Interface edits in a minibinder designed against ClpA

A phenylalanine next to the N-terminus marks one edge of a largely hydrophobic site on ClpA, the ATP-binding subunit of the Clp protease, here from Nonomuraea. The binder is a 72-residue, three-helix design. Nothing is measured: all structures and effects on binding are computed predictions.

Target sequence: MFERFTDRARRVLVLSQEEARALDHHHIGTEHLLLGLVREGEAVAAKALEGFGIGLEGARRQVVELAGRGETAAQGHLPFTARASRALQLAGQESQDRGLDYIGTEHLLLGLVREGTGTGVQALGKLGADLGAVTRAVDELVGKYRAPRA

Starting binder sequence: MSYEEFYSSLDFDEWVLYNILSIFFNGGKPILGENGEEKEIDEESLPEEYREIYRRILRKYREWFREYRRRQ

This is the structural model for those sequences.
């Protein structure tokens, strides 16, 4: 079954391209997915990241420190790297593992974490986010919004 | 007239769906190839809101490919 990306998850993909282009990068990597998640600002992933004190300017600086800036402006739409594509595939798996028929920003964040090797995860680590704690923060936020309090 | 021009002609909704379909149906490889190859996707398997977007992508691709062939 093909899961539907939520509106905010789709917006994260668009914002990821904008962040890559702003750095004169010619591909969308996991580091740009991270920036898109932070920049989106309002859905579950952004709330989880906010809980670790991760803001857009700090994340941008960390990405530049790890990946640098490009030398030439990129033209047109950018392709995703293999690691970013794998993170998106794993986001689908995270949704499916939870029995859901949609892929939200929380699943994008979990897929990025689960991929485990790209510059986005390295940036998260440098910003002080323990990867197990990210997963727990997502699950707590989702539980808070969807389950009645006992 | 290049393949990259086709890809860059996609609006944001089309670009997002194109990449999602490539990632989930074709292992990250493009569903629409530089040499006229198309990955078969059953439209009925897609959420209804995606079907018209998918058809627009196919129209743009096929128009691009027809023009590309004319110039070869």
């Amino acid at each position: 079954m093909f899961e539907r990306f939520t509106d905010r998850a789709r917006r994260v993909l668009v914002l990821s391209q904008e962040e890559a282009r702003a750095l004169d990068h010619h591909h969308i990597g996991t580091e740009h997915l991270l920036l898109g998640l932070v920049r989106e600002g309002e859905a579950v992933a952004a709330k989880a990241l906010e809980g670790f004190g991760i803001g857009l300017e700090g994340a941008r600086r960390q990405v530049v420190e790890l990946a640098g800036r490009g030398e030439t402006a990129a033209q047109g739409h950018l392709p995703f790297t293999a690691r970013a594509s794998r993170a998106l595939q794993l986001a689908g798996q995270e949704s499916q593992d939870r029995g859901l028929d949609y892929i939200g920003t929380e699943h994008l964040l979990l897929g990025l974490v689960r991929e485990g090797t790209g510059t986005g995860v390295q940036a998260l680590g440098k910003l002080g986010a323990d990867l197990g704690a990210v997963t727990r923060a997502v699950d707590e936020l989702v539980g808070k919004y969807r389950a009645p309090r006992a | 007239m290049s393949y990259e021009e086709f890809y860059s002609s996609l609006d944001f909704d089309e670009w997002v769906l194109y990449n999602i379909l490539s990632i989930f149906f074709n292992g990250g490889k493009p569903i629409l190839g530089e040499n006229g190859e198309e990955k078969e996707i059953d439209e009925e398997s897609l959420p209804e809101e995606y079907r018209e977007i998918y058809r627009r992508i196919l129209r743009k691709y096929r128009e691009w490919f027809r023009e590309y062939r004319r110039r070869q």

In the starting model, binder helix 1 lies along the target's Gly76–Leu78 loop. Helix 2 sets Trp15 among target Leu13, Val14, Gln17, Ile28, His77 and Phe80, and places Ile20, Ile23 and Phe24 on the surface running from target Phe2 to Gln89. Helix 3 reaches target Phe2 and Arg4. Every edit is in the binder, and each mutant is compared with the parent, the best design so far, which changes only where stated.

When W15Y/I23L/F25L is introduced into the parent, predicted binding declines sharply. No reliable pose emerges. Tyrosine offers less surface than Trp15 to the pocket around target Leu13 and Phe80, and the leucines reshape side chains facing target Leu88 and Phe2, but these effects cannot be separated.

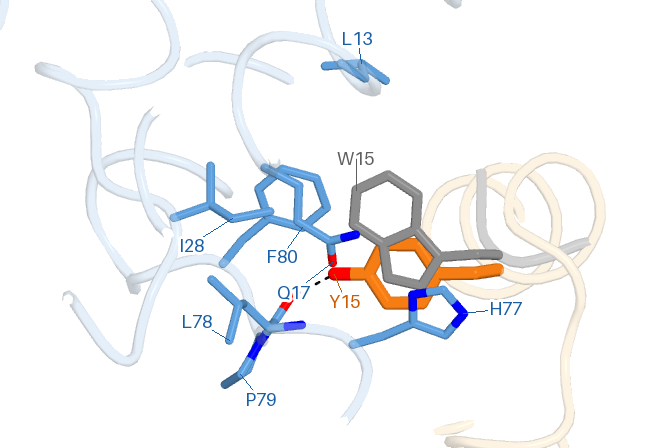
W15Y among target Leu13, Gln17, Ile28, His77 and Phe80, with the old side chain gray, the new one orange and target residues blue. Here and below, any dashes link polar atoms that lie close in one sampled model; only those that persist from model to model count as bonds in the text.

If S45G/E49K is tested, it should come out far behind the parent. Glu49 in helix 3 forms a salt bridge with target Arg4, whereas Lys49 puts a positive charge near target Arg10. Repulsion is a plausible cause, although Gly45 may loosen its loop, and binder Ile23 also leaves target Ser85.

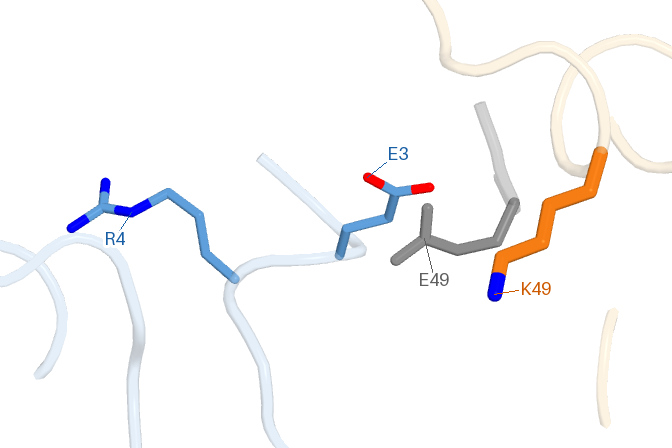
E49K near target Glu3 and Arg4.

The S8A/F24A mutant's computed affinity is much lower than the parent's. Its position on the target becomes uncertain. Alanine lacks both the hydroxyl of Ser8, a residue hydrogen-bonded to the target His77 backbone, and the ring of Phe24, which fills the space among target Phe2, Phe5, Gln89, Gly92 and Ile103. Either loss could matter.

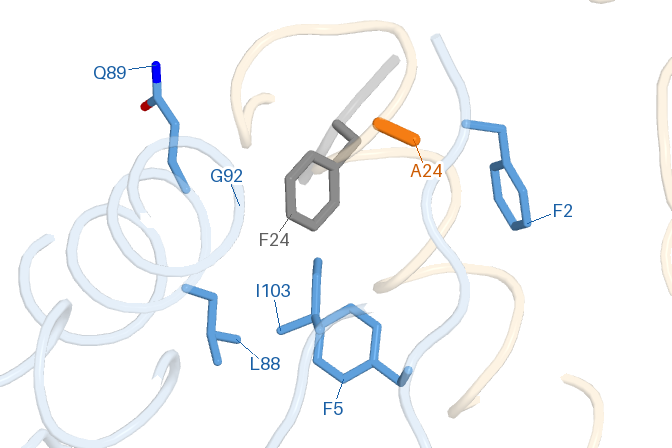
F24A among target Phe2, Phe5, Leu88, Gln89, Gly92 and Ile103.

W15Q/N19A/R71E strongly disfavors modelled binding, leaving no dependable pose. Glutamine puts a smaller, polar group in place of Trp15, and alanine shortens Asn19, which rests against target Phe80. Arg71 has no lasting target contact, so the helix 2 edits are the likelier causes.

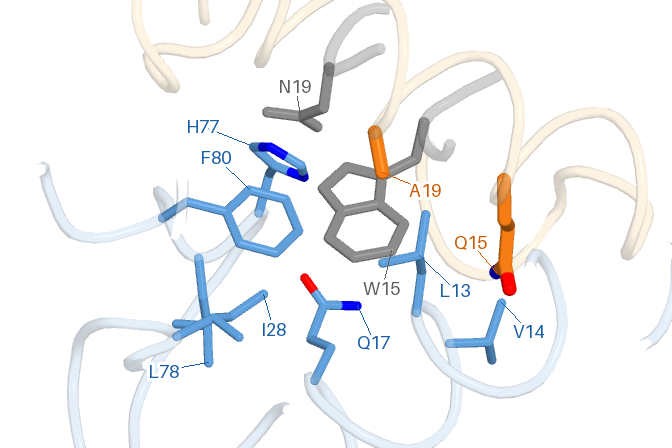
W15Q/N19A near target Leu13, Gln17, His77 and Phe80.

The F25L/L32F mutant is classified as affinity-enhancing in the prediction, and becomes the parent. Leu25 meets target Phe2 as Phe25 did, while loop position 32 stays off the target. Binder Phe24 now also reaches target Leu88, perhaps because a smaller neighbor lets it settle. This result makes F25L an unlikely cause of the first mutant's decline.

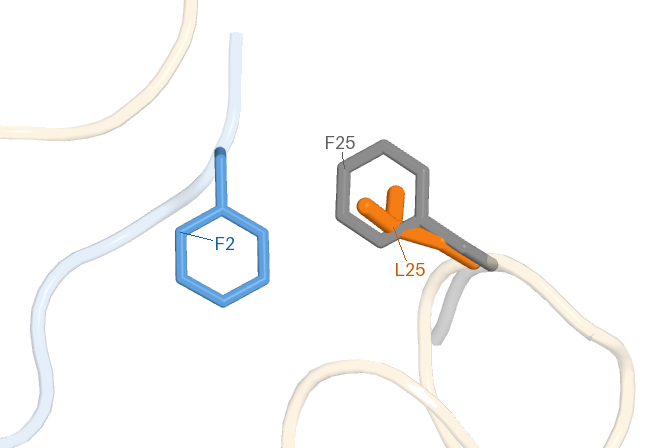
F25L beside target Phe2.

Against this parent, E4Q/S8N is predicted to bind more strongly, and both edits are carried forward. Gln4 in helix 1 gains a hydrogen bond to the target His77 backbone that Glu4 lacks. Asn8 preserves serine's bond to that backbone and its contact with target Gly76. Amides can donate hydrogen bonds to exposed backbone carbonyls, which may explain the gain.

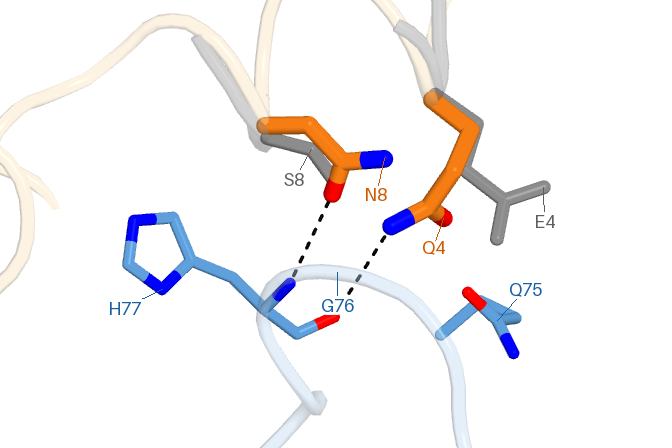
E4Q/S8N along target Gln75, Gly76 and His77.

When D11M/N19M/S45G is introduced, modelled binding falls steeply. Met19 keeps the contact with target Phe80, and loop positions 11 and 45 at most graze the target. However, binder Gln4 and Tyr7 lose their hydrogen bonds to the target His77–Leu78 backbone. New contacts from binder Pro47 and Tyr50 to target Arg4 apparently do not compensate.

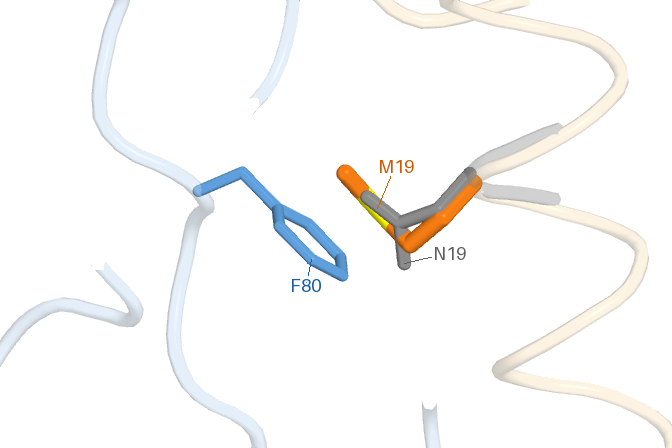
N19M beside target Phe80.

If tested, I23D/F24L/P47T should finish well behind the parent. The model finds no settled placement. Asp23 would bring a charge to the spot where isoleucine covers target Ser85, Leu88 and Gln89, and burying it is probably costly. Leu24 also shrinks a central side chain, and Thr47 replaces a proline lying against target Phe2.

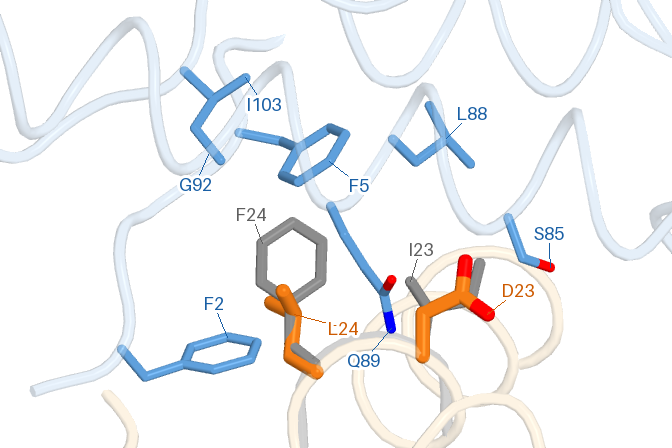
I23D/F24L laid onto the parent's pose, near target Phe2, Phe5, Ser85, Leu88, Gln89 and Ile103.

The N8Q/G27Y mutant's predicted affinity is far below the parent's. Gln8 retains the hydrogen bond to target His77, but binder Gln4 loses its own, and Trp15 parts from target Val14. Tyr27, like the glycine, only brushes target Gln89. The longer amide may crowd Gln4, or the loop may need its glycine; the contacts do not decide.

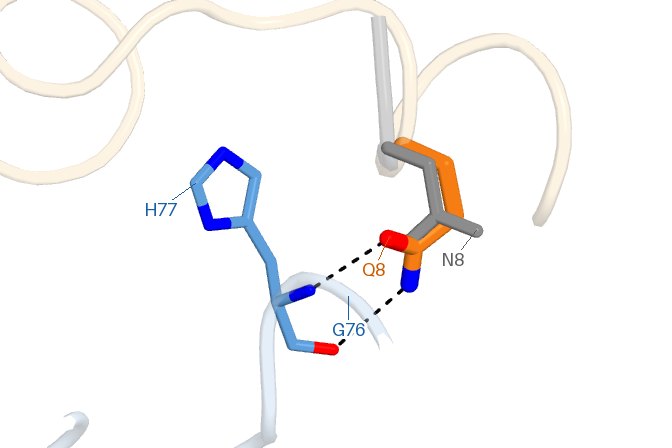
N8Q beside target Gly76 and His77.

M1S/F12D/F65Y favors computed binding, and this mutant becomes the parent. Phe12 in helix 2 touches target Val14 and His77, whereas Asp12 touches only Val14. Positions 1 and 65 lie off the interface. The contacts do not explain the gain, though aspartate near the start of a helix often stabilizes it.

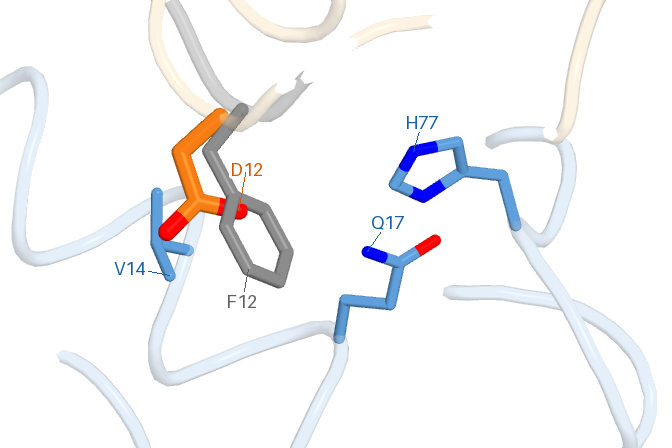
F12D near target Val14, Gln17 and His77.

The L10R/W15F/F24R mutant is classed as strongly affinity-reducing in the model. Arg10 keeps leucine's main-chain hydrogen bond to target His77, but Phe15 no longer reaches target Leu13. Arg24 abandons the pocket lined by target Phe5, Leu88 and Ile103, instead touching Phe2 and pairing with Glu3. Binder Gln4 and Tyr7 also release the target loop. A salt bridge seems a poor exchange for this lost burial.

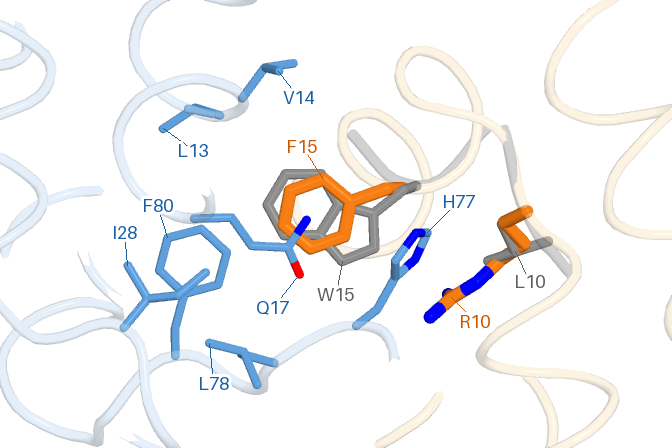
L10R/W15F near target Leu13, Gln17, Ile28, His77 and Phe80.

Compared with the parent, L17A/N19Q is expected to bind more weakly. Gln19 still meets target Phe80, and position 17 has no stable target contact either way. The losses lie elsewhere: binder Asn8 leaves target Gly76, Phe24 leaves Leu88, and Tyr50 loses a hydrogen bond to the Phe5 backbone. Leu17 may help brace the binder's fold.

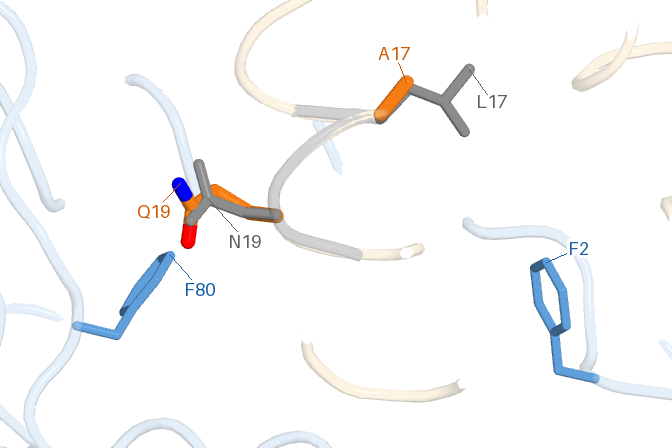
L17A/N19Q with target Phe2 and Phe80.

When I20L/F32L is introduced, predicted binding holds steady, and the parent is retained. Leu20 keeps isoleucine's contacts with target Phe2 and Phe5 but misses Leu13, so hydrophobic character may matter more here than branching. Restoring Leu32 at no evident cost hints that F25L supplied the earlier gain, though I20L confounds the comparison.

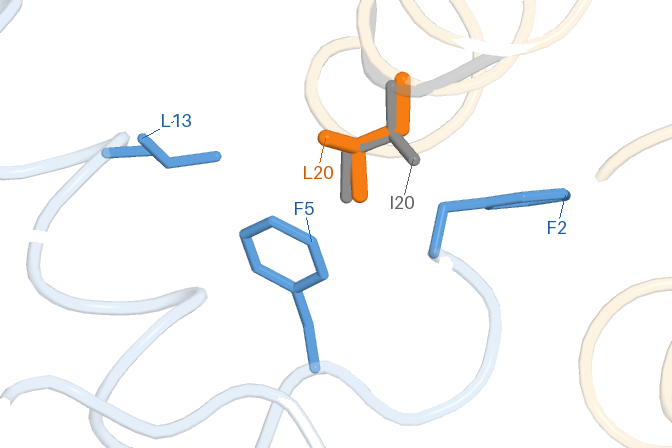
I20L beside target Phe2, Phe5 and Leu13.

If V16Q/L21V is tested, it should trail the parent by a wide margin. Val16 lies against target Arg10 and Leu13; Gln16 gains a hydrogen bond to the Arg10 backbone but trades Leu13 for Val14. The shorter Val21 still touches target Phe2, while binder Phe24 loses Gln89. Poorer nonpolar packing may outweigh the new bond.

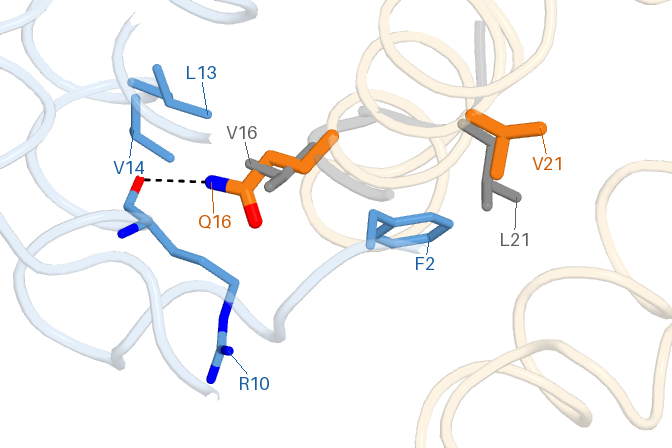
V16Q/L21V near target Phe2, Arg10, Leu13 and Val14.

The modelled affinity of I23Y/E49Q is much lower than the parent's. Tyr23 reaches target Phe80 and hydrogen-bonds to Ser85, but its side chain loses Gln89, as does binder Phe24. Binder Tyr7 also stops resting against target Leu78. Gln49 stays beside target Arg4 without the salt bridge. Excess bulk, the missing charge or both could be responsible.

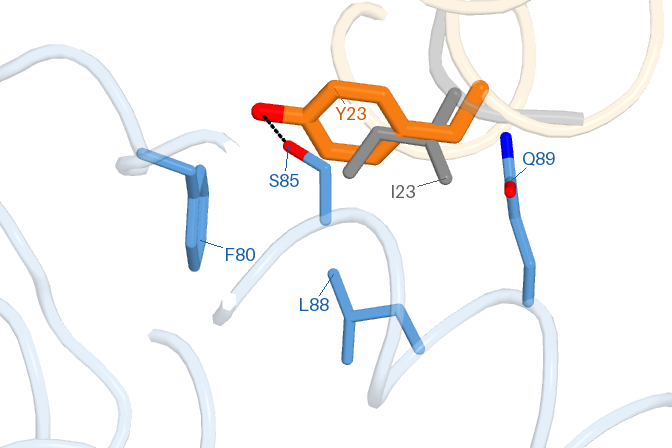
I23Y near target Phe80, Ser85, Leu88 and Gln89.

L10N/I23L heavily disfavors predicted binding. The binder shifts on the target: position 10 loses its main-chain bond to target His77, and position 23 loses its hold on Ser85, Leu88 and Gln89. Binder Ile20 and Phe24 also part from target Leu13 and Leu88, respectively. Isoleucine's particular shape may matter, but no mutant alters position 23 alone.

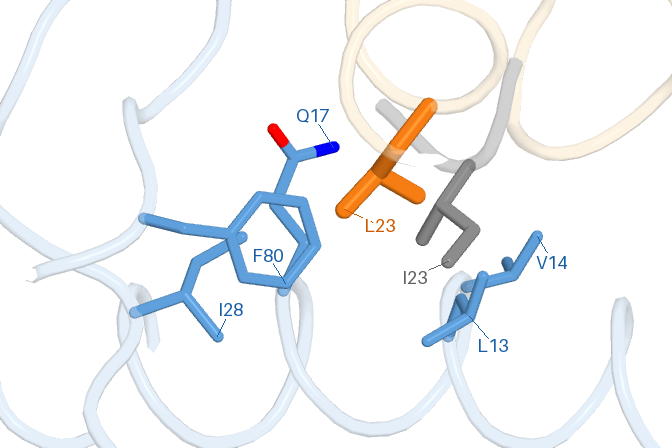
I23L with the old binder laid onto the new pose, showing target Leu13, Val14, Gln17, Ile28 and Phe80.

The E49D/Y50L mutant is computed to be affinity-neutral, so the parent stands. Asp49 preserves the salt bridge with target Arg4. Leu50 keeps tyrosine's contact with target Phe2 while giving up Arg4 and the bond to the Phe5 backbone. Together with the lysine and glutamine mutants, this suggests that charge matters more than length at position 49.

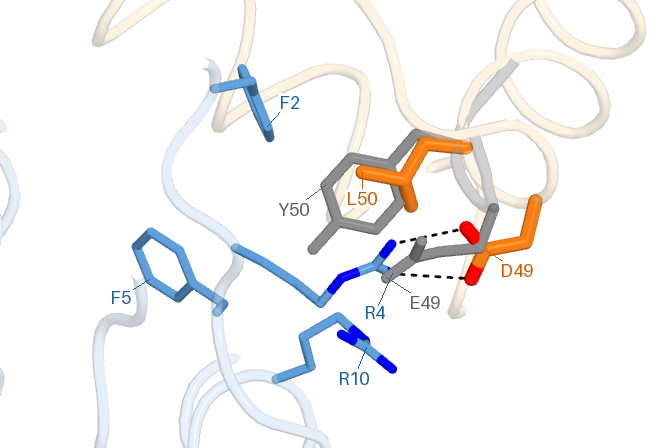
E49D/Y50L near target Phe2, Arg4, Phe5 and Arg10.

Set against the parent, Q4E/I20L/F24M is predicted to be equivalent, and is not adopted. Glu4 loses the bond to target His77, which may therefore be dispensable. Leu20 keeps all of isoleucine's partners. Met24 touches target Phe2, Phe5 and Gln89 but misses Leu88, Gly92 and Ile103. New contacts, from binder Leu17 to target Phe2 and Ile23 to Phe80, may compensate.

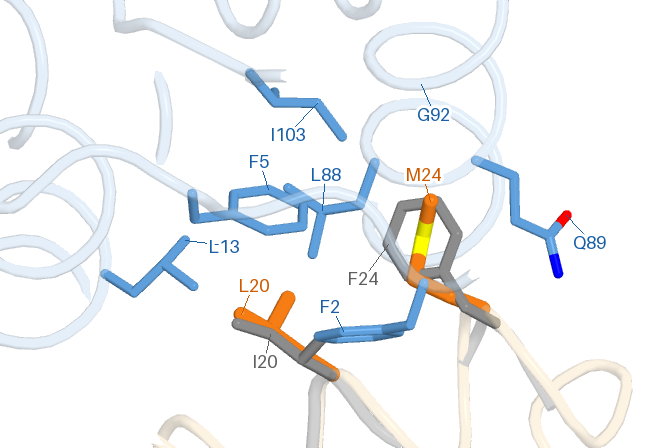
I20L/F24M among target Phe2, Phe5, Leu13, Leu88, Gln89 and Ile103.

The best design overall carries M1S/E4Q/S8N/F12D/F25L/L32F/F65Y. It has a confidently modelled interface and is predicted to bind far better than the starting design.

Final binder sequence: SSYQEFYNSLDDDEWVLYNILSIFLNGGKPIFGENGEEKEIDEESLPEEYREIYRRILRKYREWYREYRRRQ

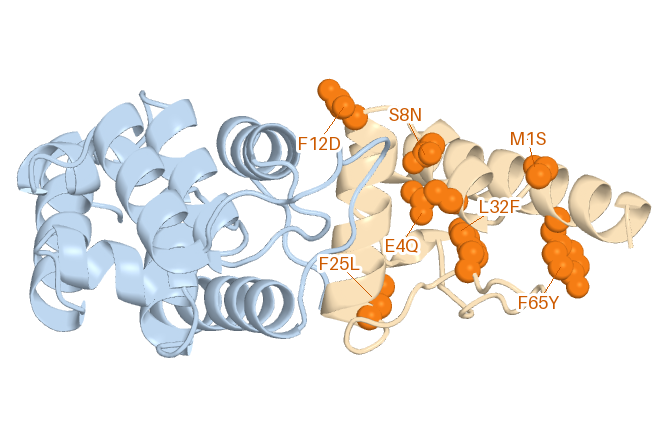
The whole final complex, with the target pale blue, the binder pale orange and side chains that differ from the start as orange spheres.

The predictions favor a binder that covers this target's hydrophobic surface with helix 2, although combined edits make each assignment an inference. Tryptophan suits binder position 15, between target Leu13 and Phe80, and isoleucine suits 23, against target Leu88. Position 24 prefers a large nonpolar side chain, phenylalanine or perhaps methionine. Valine at 16, isoleucine or leucine at 20, and leucine at 21 and 25 complete the patch toward target Phe2, with asparagine at 19 beside target Phe80.

At the edges, the models favor Tyr7, Asn8, the main chain of position 10 and optionally Gln4 bonding to the target His77–Leu78 backbone, and an acidic residue at 49 facing target Arg4. They disfavor mutants that shrink Trp15, replace Ile23, put alanine or a charge at 24, remove the negative charge at 49, or gain a polar contact at the expense of nonpolar packing.